# How substitutions in an antibody Fv change predicted binding to a Shewanella NTF2-family protein

The target is a nuclear transport factor 2 family protein from Shewanella, and the sequence shown may be only one domain of it. The binder is an antibody Fv, one heavy-chain and one light-chain variable domain.

Target sequence: MVALPRVIQQYFKAVNQRDMSLFNTCMAADIQVQDEGETHQGIANVQAWQQASIARYQHRCHGISWRQQQTLWYVDTVVTGEFSASPLTLTIVFTLAQQLITQMEFR

Starting Fv: VH: EVHLLESGGNLVQPGGSLRLSCAASGFTFSNYIMSWVRQAPGKGLEWVSGVNHDGSRTDYADAVKGRFTITRDNSKNTLYLQMNSLRAEDTAIYYCAKARSRFGPSAFYSWGQGTLVTVSS VL: DIQMTQSPSSLSASVGDRVTITCQASQDIKDRLAWYQQKPGKAPELRIYDASSLRTGVPSRFSGSGSGTDFTFTISSLQPEDIATYYCQQYYSSVLTFGPGTKVDIK

Predicted starting complex, target first:
């Protein structure tokens, strides 16, 4: 199995530890997140989105399988938390550049 | 682009049955809560029923419990509403609606155009 | 069931006016409230979710506020295309309910 990139491992750690400082170190300044039909552009908006999501769902994430296609990493992720669909498996598609996350799409 | 297309609306007599379908595309259907919302002519919106992402949980408005059954077929990207023992007050446009969130009840992000059910003798 | 009320049932205002609609829940629903716009013969369209968050693409003249039981929807400067019926809707419970609607017209 191909090793998961360190920045993606740090992203999961940051989410699970509620560590916004570590979260920010994973992200490019022009980060874009696509989730729940909305697009969040730039680090300030992505920070707000992440904090609101944690407050609402108290979720934790871990990758269970992944594959790489060019610069894209498809990571099947189990999400648990304070929501009725828990546990839920979804795919996060990460785009990486210069060891930073430049885009995340929650599928 | 998210697209929802309802079908199956018809004229039926009281006591009759209908099955509504909603064909979905443009999103990972199996990740989202889906609902039916109805609107009687000249009246407000009324939520009818919802089903979670894998079909394991369903919820119904009191007015339709025991008469309506919501189901989904994730292999066909289709939501269904089986309506039995229809009454005149079930006359409405029925909308298929996609929840914004995968995780639980949420706002309805996308709606179909609706299908008309008329129950009269 | 959580019952929702809206005020007023209808209103007329001039282009450029500030329009305010209120919605009240029969119990604490936190911020689990949406606002929809519905034009005659059309499906409803989401404008505000989670009480105060604008859906991507919604004009900034629309806003929402409140938490708990009392919620407000505001159009800061009414435009002709804002003629519609507006509904609030709670999703705190797994049994969802809508308010009765507020019809907005131009004088």
């Amino acid at each position: 199995m191909v090793a998961l990139p360190r920045v993606i491992q740090q992203y999961f750690k940051a989410v699970n530890q509620r560590d916004m400082s570590l979260f920010n170190t994973c992200m490019a300044a022009d980060i874009q997140v696509q989730d729940e039909g909305e697009t969040h552009q730039g680090i300030a908006n992505v920070q707000a989105w992440q904090q609101a999501s944690i407050a609402r769902y108290q979720h934790r994430c871990h990758g269970i399988s992944w594959r790489q296609q060019q610069t894209l990493w498809y990571v099947d992720t189990v999400v648990t938390g304070e929501f009725s669909a828990s546990p839920l498996t979804l795919t996060i598609v990460f785009t990486l550049a210069q060891q930073l996350i430049t885009q995340m799409e929650f599928r | 682009e998210v697209h929802l297309l309802e079908s199956g609306g018809n004229l039926v007599q009281p006591g009759g049955s209908l099955r509504l379908s909603c064909a979905a595309s443009g999103f990972t259907f199996s990740n989202y809560i889906m609902s039916w919302v109805r609107q009687a002519p000249g009246k407000g919106l009324e939520w009818v029923s919802g089903v979670n992402h894998d079909g394991s949980r369903t919820d119904y408005a009191d007015a339709v419990k025991g008469r309506f059954t919501i189901t989904r077929d994730n292999s066909k990207n289709t939501l269904y509403l089986q309506m039995n023992s229809l009454r005149a007050e079930d006359t409405a446009i029925y909308y298929c609606a996609k929840a914004r969130s995968r995780f639980g009840p949420s706002a309805f992000y996308s709606w179909g155009q609706g299908t008309l059910v008329t129950v009269s003798s | 069931d959580i019952q929702m009320t809206q005020s007023p049932s209808s209103l007329s205002a001039s282009v450029g006016d500030r329009v305010t609609i209120t919605c009240q829940a029969s119990q604490d629903i936190k911020d689990r409230l949406a606002w929809y716009q519905q034009k005659p013969g059309k499906a409803p369209e989401l404008r505000i979710y989670d009480a105060s968050s604008l859906r991507t693409g919604v004009p900034s003249r629309f806003s929402g506020s409140g938490s708990g039981t009392d919620f407000t929807f505001t159009i800061s400067s009414l435009q002709p295309e804002d003629i519609a019926t507006y509904y609030c809707q709670q999703y705190y419970s797994s049994v969802l309910t809508f308010g009765p609607g507020t019809k907005v017209d131009i004088k």

The site combines several kinds of surface. Target Asp35, Glu36 and Glu38 form an acidic edge, Leu88 and Leu90 offer a greasy strand, and Tyr57, Phe83 and Phe106 add aromatic surface. Arg56 and Arg107 carry positive charge.

Numbering runs sequentially along each chain, so it is not Kabat or IMGT. Structures and binding effects here are all computed, not measured. The starting Fv is the first reference, and each mutant is compared with the reference of the moment.

## 1. Heavy-chain N31L

This substitution is in CDR-H1. In the reference, the modelled position of heavy-chain Asn31 is too uncertain to assign it any contact. The mutant is predicted to stabilize the complex, and it becomes the new reference. Leu31 now rests against target Leu88 and Leu90. A greasy side chain probably suits these two leucines better than a polar amide does.

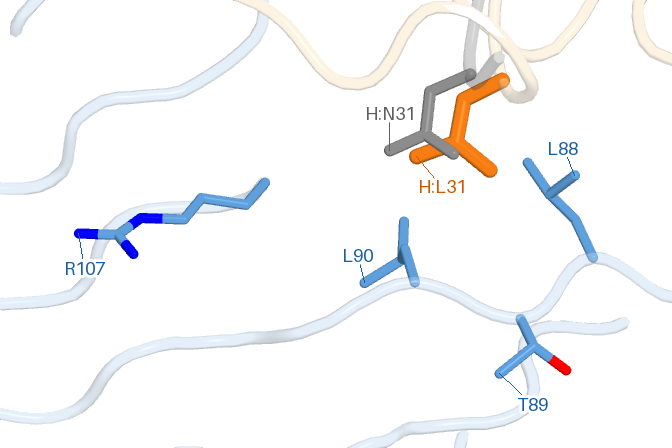
Heavy-chain N31L near target Leu88, Thr89, Leu90 and Arg107, with the old side chain in gray, the new one in orange and the target in blue. Throughout, dashed lines are the polar contacts of just the one model drawn; the text counts only contacts that most of the models share.

## 2. Light-chain T56S

Light-chain Thr56, in CDR-L2, hydrogen-bonds to target Glu38 through both its backbone and its side chain. Predicted affinity is essentially unchanged in the mutant, so the reference stays. Ser56 keeps the backbone hydrogen bond but not the side-chain one, and light-chain Arg32 no longer lies against target Arg56. Serine retains the hydroxyl and loses only a methyl group, which may be why so little changes.

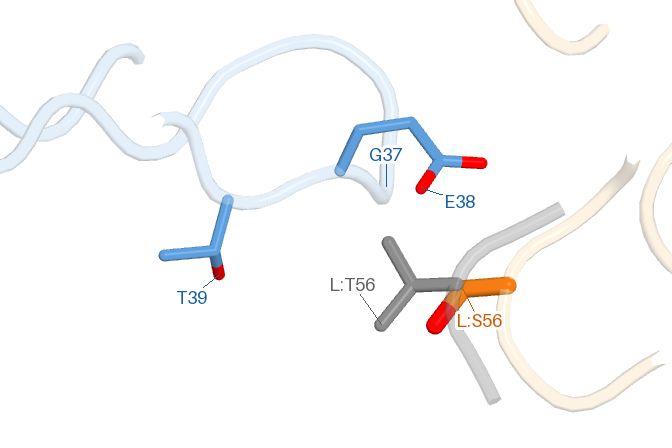
Light-chain T56S near target Gly37, Glu38 and Thr39.

## 3. Heavy-chain H53I

In CDR-H2, heavy-chain His53 sits against target Ala85 and Leu88. The mutant is inferior by the score and is set aside. Ile53 has no reliably modelled position, so those contacts can't be counted on. Isoleucine is greasy enough for such neighbours, so hydrophobicity alone doesn't explain the loss; the missing aromatic ring may matter.

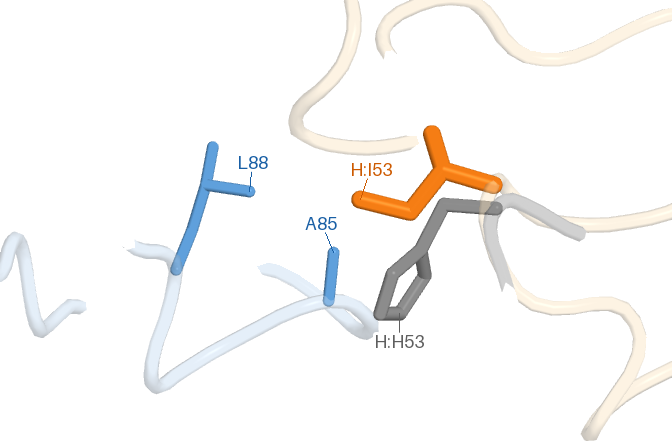
Heavy-chain H53I near target Ala85 and Leu88.

## 4. Heavy-chain R100K

Heavy-chain Arg100, in CDR-H3, forms a salt bridge with target Glu36, touches its side chain and hydrogen-bonds to its backbone. With lysine here, the mutant is more likely to bind, by the model, and it replaces the reference. Lys100 keeps all of those interactions and adds contact and a salt bridge with Glu38. Light-chain Thr56 also gains contact with Glu38, while heavy-chain His53 loses Leu88. The likely benefit is one positive charge shared between two acidic residues.

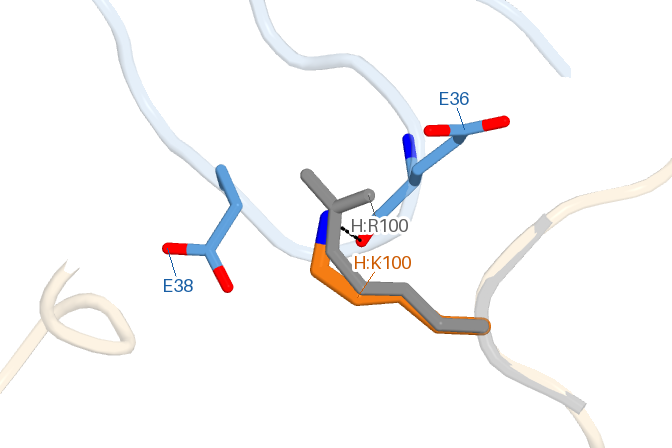
Heavy-chain R100K near target Glu36 and Glu38.

## 5. Light-chain L54V

Light-chain Leu54 is a CDR-L2 residue that only grazes target Glu38. The score barely distinguishes this mutant from the reference, which is kept. Val54 grazes Glu38 in the same way. Trading one greasy side chain for a slightly smaller one probably leaves little to gain or lose.

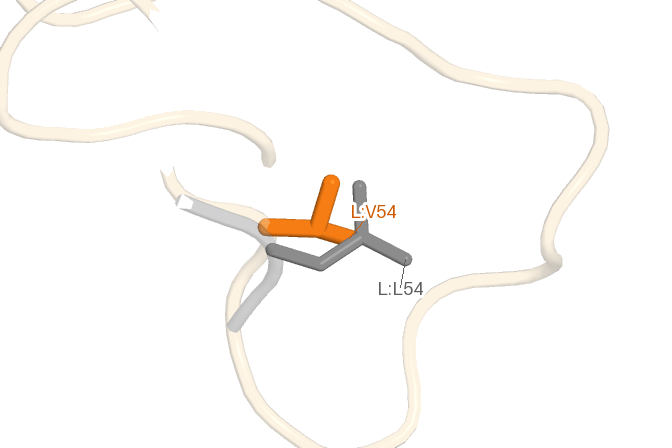
Light-chain L54V, with no target residue close enough to be drawn.

## 6. Heavy-chain G104N

Heavy-chain Gly104, in CDR-H3, makes only marginal contact with target Ser84. The substitution is predicted to destabilize the complex by a large margin, so the reference stands. Yet Asn104 gains contacts: it lies against Phe83, and its side chain hydrogen-bonds to the backbone of Ser84. Elsewhere, heavy-chain His53 regains Leu88, but light-chain Thr56 loses its contact with Glu38 and its hydrogen bond to the Thr39 backbone. The local contacts don't account for the result; the loop may simply tolerate a side chain poorly where glycine had none.

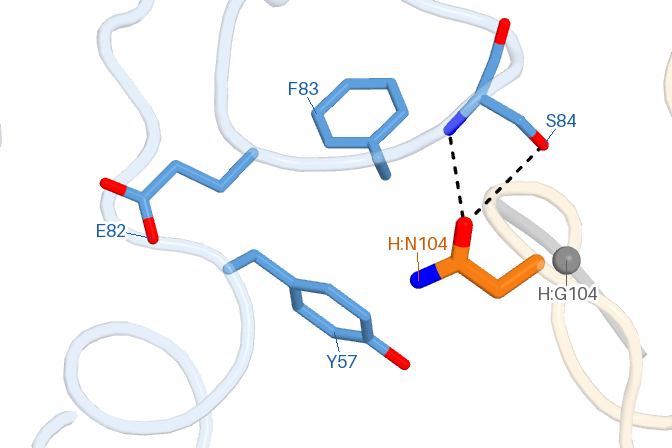
Heavy-chain G104N near target Tyr57, Glu82, Phe83 and Ser84.

## 7. Heavy-chain F103L + G104H + light-chain L54N + R55K

Heavy-chain Phe103 lies against target Tyr57, Val79, Phe83 and Leu88, and its backbone hydrogen-bonds to Ser84. Heavy-chain Gly104 grazes Ser84, while light-chain Leu54 and Arg55 graze Glu38. The four substitutions together bring a large predicted loss, and the reference is retained. None of the new residues has a dependable modelled position. Losing the large aromatic ring at 103 is a plausible contributor, but this mutant can't divide the blame.

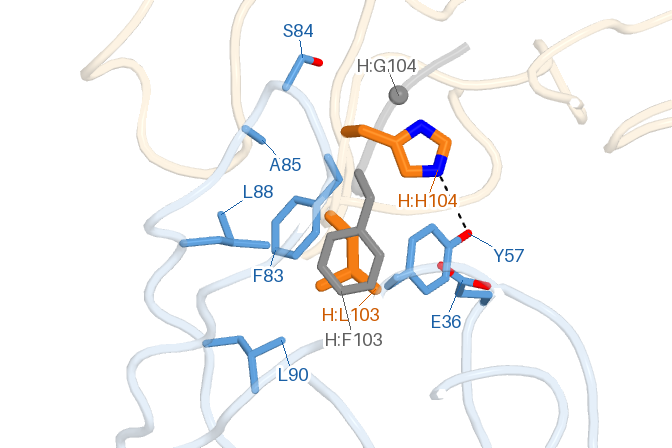
Heavy-chain F103L + G104H near target Glu36, Tyr57, Phe83, Ser84, Ala85, Leu88 and Leu90.

## 8. Heavy-chain F103V

This mutant changes heavy-chain Phe103 alone, starting from the same contacts with target Tyr57, Val79, Phe83 and Leu88 and the same backbone hydrogen bond to Ser84. Predicted affinity is lower, and the reference doesn't move. Val103 reaches only Tyr57 and Phe83. Heavy-chain Leu31 also loses Leu90, and heavy-chain Ser101 loses its hydrogen bond to Glu36. Valine is probably too small, and lacks the ring, to cover this mostly greasy surface.

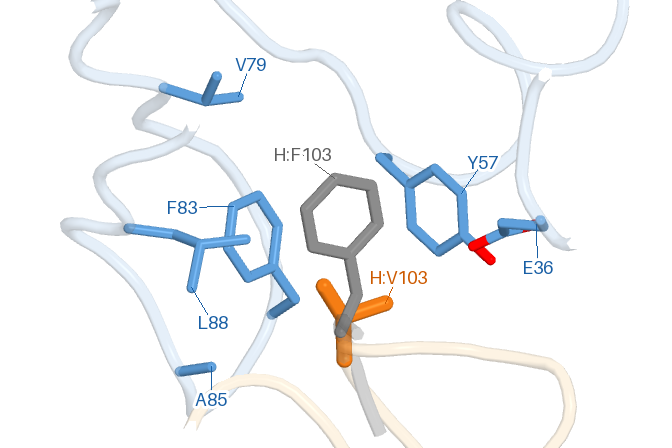
Heavy-chain F103V near target Glu36, Tyr57, Val79, Phe83, Ala85 and Leu88.

## 9. Heavy-chain R102Y

Heavy-chain Arg102, in CDR-H3, forms a salt bridge with target Asp35 and lies along Leu88 and Leu90. Replacing it with tyrosine gives a large predicted gain, and the mutant becomes the reference. Tyr102 hydrogen-bonds to Asp35, touches Asp35, Glu36, Leu88 and Leu90, and adds a backbone hydrogen bond to Glu36. There are costs nearby: heavy-chain Phe103 gains Glu36 but loses Val79 and Leu88, and heavy-chain Ser101 loses a hydrogen bond to Tyr57. Tyrosine likely suits this mixed spot because it pairs a greasy ring with a polar hydroxyl.

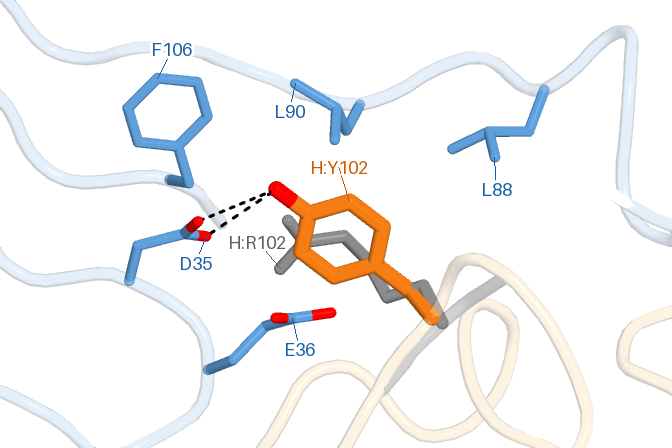
Heavy-chain R102Y near target Asp35, Glu36, Leu88, Leu90 and Phe106.

## 10. Heavy-chain F103Y + P105I + light-chain R32Y + D50N

Heavy-chain Phe103 now touches target Glu36, Tyr57 and Phe83, with backbone-to-backbone hydrogen bonds to Ser84 and Ala85. Heavy-chain Pro105 grazes Ser84. In the light chain, Arg32 sits near the like-charged target Arg56, while Asp50 forms a salt bridge with it. The combined mutant is superior by the score and is carried forward as the reference.

Tyr103 keeps its side-chain contacts and the backbone bond to Ala85, and Ile105 has no lasting target contact. Light-chain Tyr32 grazes Arg56, and Asn50 lies against it without the salt bridge. Light-chain Thr56 regains Glu38 and the Thr39 backbone, whereas heavy-chain His53 loses Ala85 and Tyr102 loses its backbone bond to Glu36. Removing the repulsion between light-chain Arg32 and target Arg56 may help, but the four effects aren't separated.

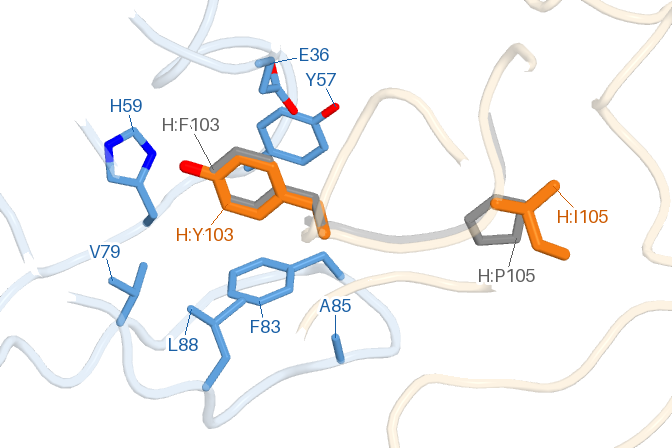
Heavy-chain F103Y + P105I near target Glu36, Tyr57, His59, Val79, Phe83, Ala85 and Leu88.

## 11. Heavy-chain Y102H

Heavy-chain Tyr102 hydrogen-bonds to target Asp35 and touches Asp35, Glu36, Leu88 and Leu90. The histidine mutant is far less likely to bind, by the model, and the reference is unchanged. His102 keeps the leucines but loses both acidic residues. Small gains by heavy-chain Lys100, Ser101 and Tyr103, at Glu36, Tyr57 and Val79 respectively, don't compensate, and Tyr103 loses Glu36. The smaller ring, without tyrosine's hydroxyl, probably can't serve both halves of this spot.

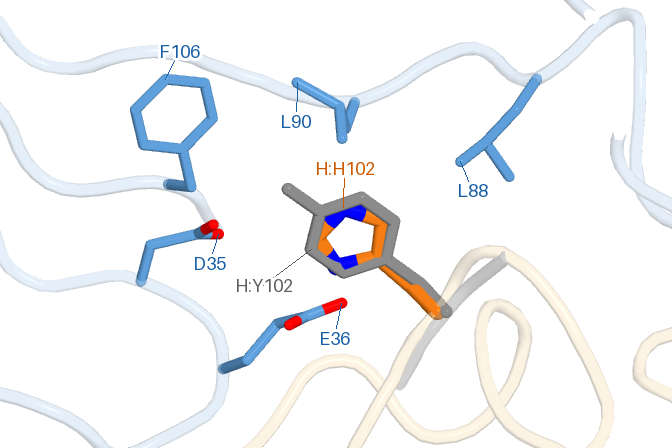
Heavy-chain Y102H near target Asp35, Glu36, Leu88, Leu90 and Phe106.

## 12. Light-chain Y49D

Light-chain Tyr49 is a framework residue that lies against target Glu38. The aspartate mutant shows a large predicted loss and isn't adopted. Asp49 has no trustworthy modelled contact. Placing a negative charge where a neutral ring met a glutamate is probably unfavorable.

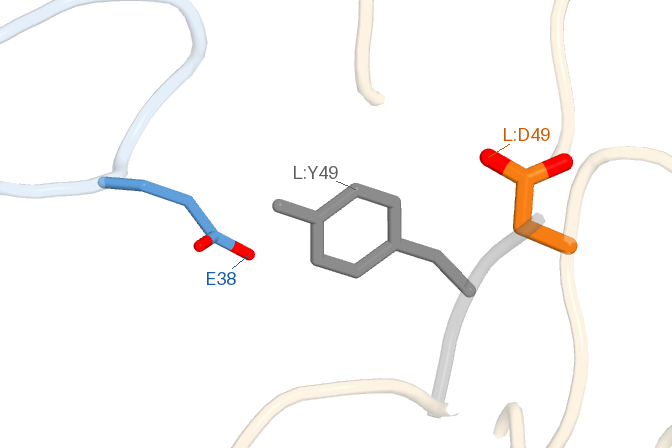
Light-chain Y49D near target Glu38.

## 13. Heavy-chain Y109H

Heavy-chain Tyr109, late in CDR-H3, touches target Gly37, and its side chain hydrogen-bonds to that residue's backbone. The mutant scores about level with the reference, which remains in place. His109 only skims Glu36 and Gly37. The contacts would suggest a loss, so they don't explain this result; the position may contribute little.

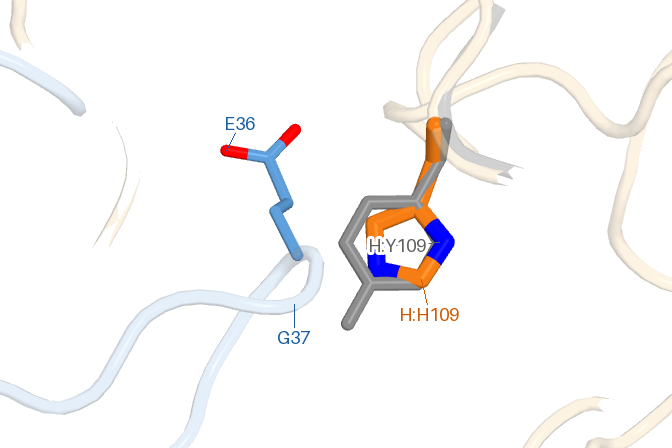
Heavy-chain Y109H near target Glu36 and Gly37.

## 14. Heavy-chain K100R + Y102R + Y103F + light-chain N50D

These four substitutions restore residues seen earlier. Heavy-chain Lys100 forms a salt bridge with target Glu38, touches it and hydrogen-bonds to the Glu36 backbone. Tyr102 meets Asp35, Glu36 and the two leucines; Tyr103 touches Glu36, Tyr57 and Phe83 and pairs with the Ala85 backbone; light-chain Asn50 lies against Arg56. The mutant is predicted to destabilize the complex strongly, so the reference holds.

Arg100 shifts its salt bridge to Glu36, Arg102 forms one with Asp35 and touches Leu88, Leu90 and Phe106, and light-chain Asp50 forms one with Arg56. Phe103 keeps the Ala85 bond and recovers Val79 and Leu88, though not Glu36. Heavy-chain Ser101 gains a hydrogen bond to Tyr57, and light-chain Tyr32 packs more closely on Arg56. Undoing R100K and R102Y, each favorable alone, is a likely but unseparated cause.

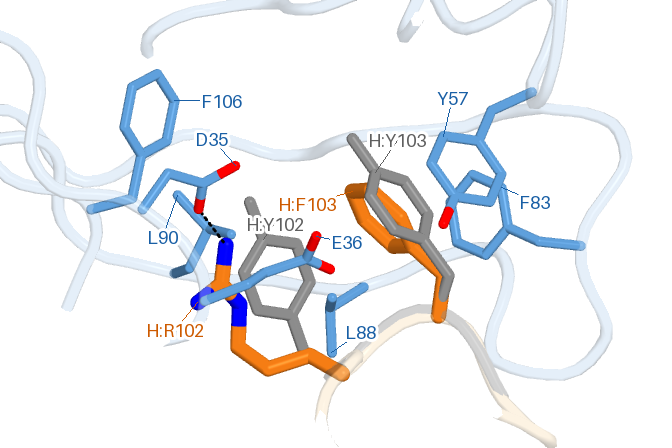
Heavy-chain Y102R + Y103F near target Asp35, Glu36, Tyr57, Phe83, Leu88, Leu90 and Phe106.

## 15. Heavy-chain Y103E

Heavy-chain Tyr103 touches target Glu36, Tyr57 and Phe83, and its backbone pairs with that of Ala85. With glutamate, predicted affinity is much lower, and the mutant is dropped. Glu103 can't be placed reliably. It lacks an aromatic ring for Tyr57 and Phe83 and brings a negative charge toward Glu36, a likely double penalty.

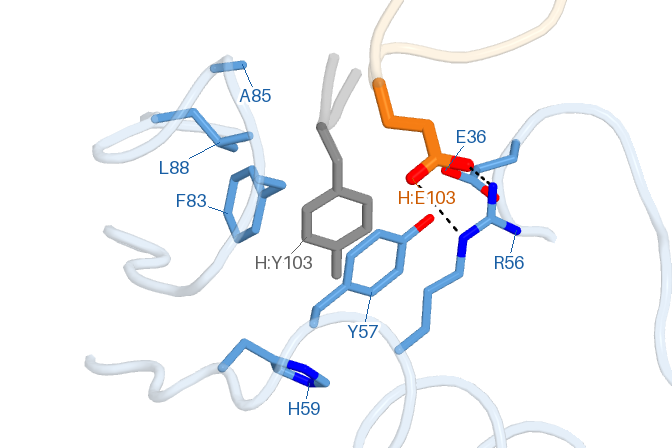
Heavy-chain Y103E near target Glu36, Arg56, Tyr57, His59, Phe83, Ala85 and Leu88.

## 16. Light-chain D31G

Light-chain Asp31, in CDR-L1, forms a salt bridge with target Arg56. Its replacement by glycine is predicted to destabilize the complex, and the reference persists. Gly31 makes no lasting contact with the target. The loss probably reflects the missing negative charge opposite Arg56.

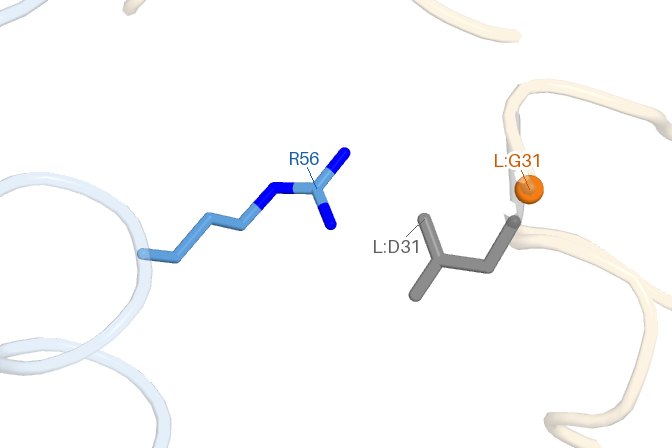
Light-chain D31G near target Arg56.

## 17. Heavy-chain S101D + Y109K + light-chain Y32H + Y49F

Heavy-chain Ser101 hydrogen-bonds to target Glu36, and Tyr109 touches Gly37 and bonds to its backbone. Light-chain Tyr32 grazes Arg56, and Tyr49 lies against Glu38. Together the substitutions are far inferior by the score, leaving the reference as it was. No new residue has a confident modelled contact. Asp101 would bring negative charge toward Glu36, a plausible problem, but the mutant can't isolate it.

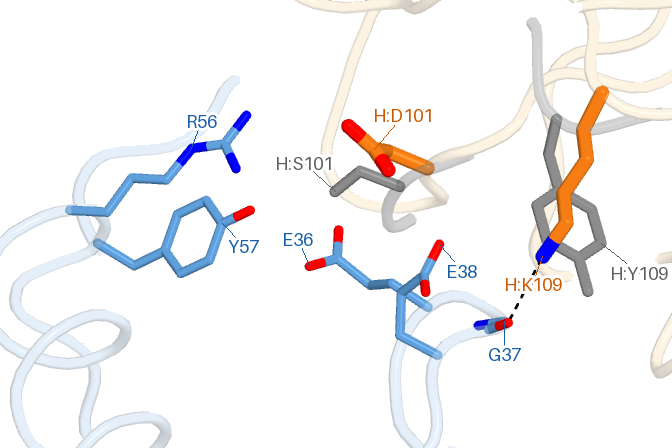
Heavy-chain S101D + Y109K near target Glu36, Gly37, Glu38, Arg56 and Tyr57.

## 18. Light-chain L54D

Light-chain Leu54 again only grazes target Glu38. The aspartate mutant carries a predicted loss, and the reference is kept. Asp54 still grazes Glu38, while heavy-chain Tyr109 loses its hydrogen bond to the Gly37 backbone. A negative charge near Glu38 is probably unwelcome, whereas the neutral valine tried earlier made little difference.

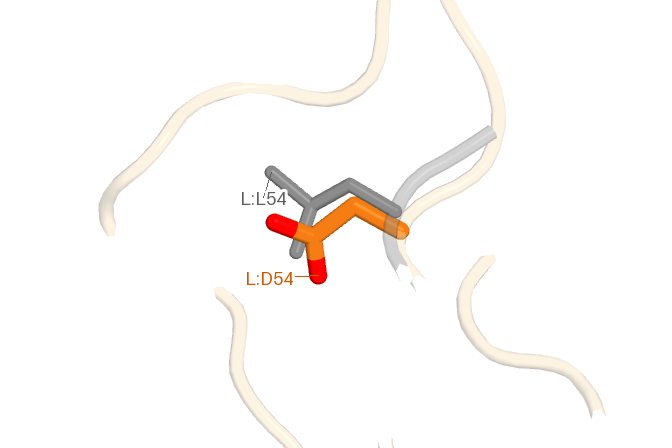
Light-chain L54D, with no target residue close enough to be drawn.

## The overall best design

The best design is the mutant from trial 10. It combines heavy-chain N31L + R100K + R102Y + F103Y + P105I with light-chain R32Y + D50N, and its predicted gain over the starting Fv is large.

Final Fv: VH: EVHLLESGGNLVQPGGSLRLSCAASGFTFSLYIMSWVRQAPGKGLEWVSGVNHDGSRTDYADAVKGRFTITRDNSKNTLYLQMNSLRAEDTAIYYCAKAKSYYGISAFYSWGQGTLVTVSS VL: DIQMTQSPSSLSASVGDRVTITCQASQDIKDYLAWYQQKPGKAPELRIYNASSLRTGVPSRFSGSGSGTDFTFTISSLQPEDIATYYCQQYYSSVLTFGPGTKVDIK

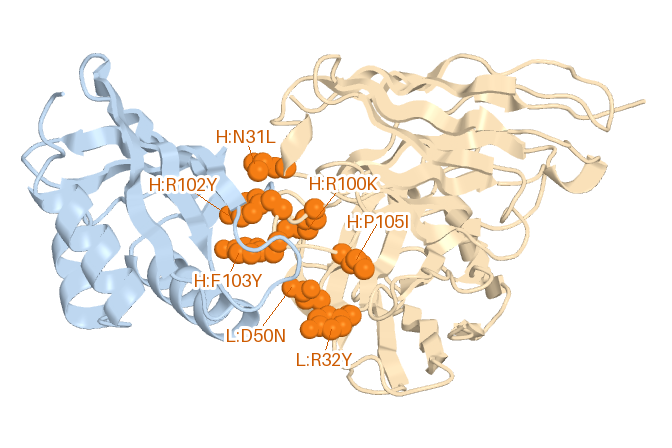
The whole final complex, with the target in pale blue, the binder in pale orange and the side chains that differ from the start as orange spheres.

## What this target wants from a binder

The predictions favor a heavy-chain CDR-H3 that carries most of the interface. Position 102 favors tyrosine, which meets both target Asp35 and the Leu88 and Leu90 strand; arginine and histidine each do worse there. Position 103 favors a large aromatic side chain against Tyr57 and Phe83. Valine and glutamate both lose, but phenylalanine and tyrosine were never compared in isolation. Position 100 favors a positive charge facing Glu36 and Glu38, with lysine ahead of arginine, and position 104 is best left as glycine.

Around that core, leucine is favored over asparagine at heavy-chain 31, although its contact isn't among the confident ones in the final model. Histidine is favored over isoleucine at heavy-chain 53, but that was tested before its contacts faded. Heavy-chain 109 tolerates histidine.

On the light chain, the predictions favor Asp31 opposite target Arg56. Near Glu38, they favor tyrosine over aspartate at 49 and a greasy residue over aspartate at 54. Position 56 accepts threonine or serine. The changes at light-chain 32 and 50 came only in combinations, so their separate value is open. The main thing to avoid is new negative charge beside Glu36 and Glu38.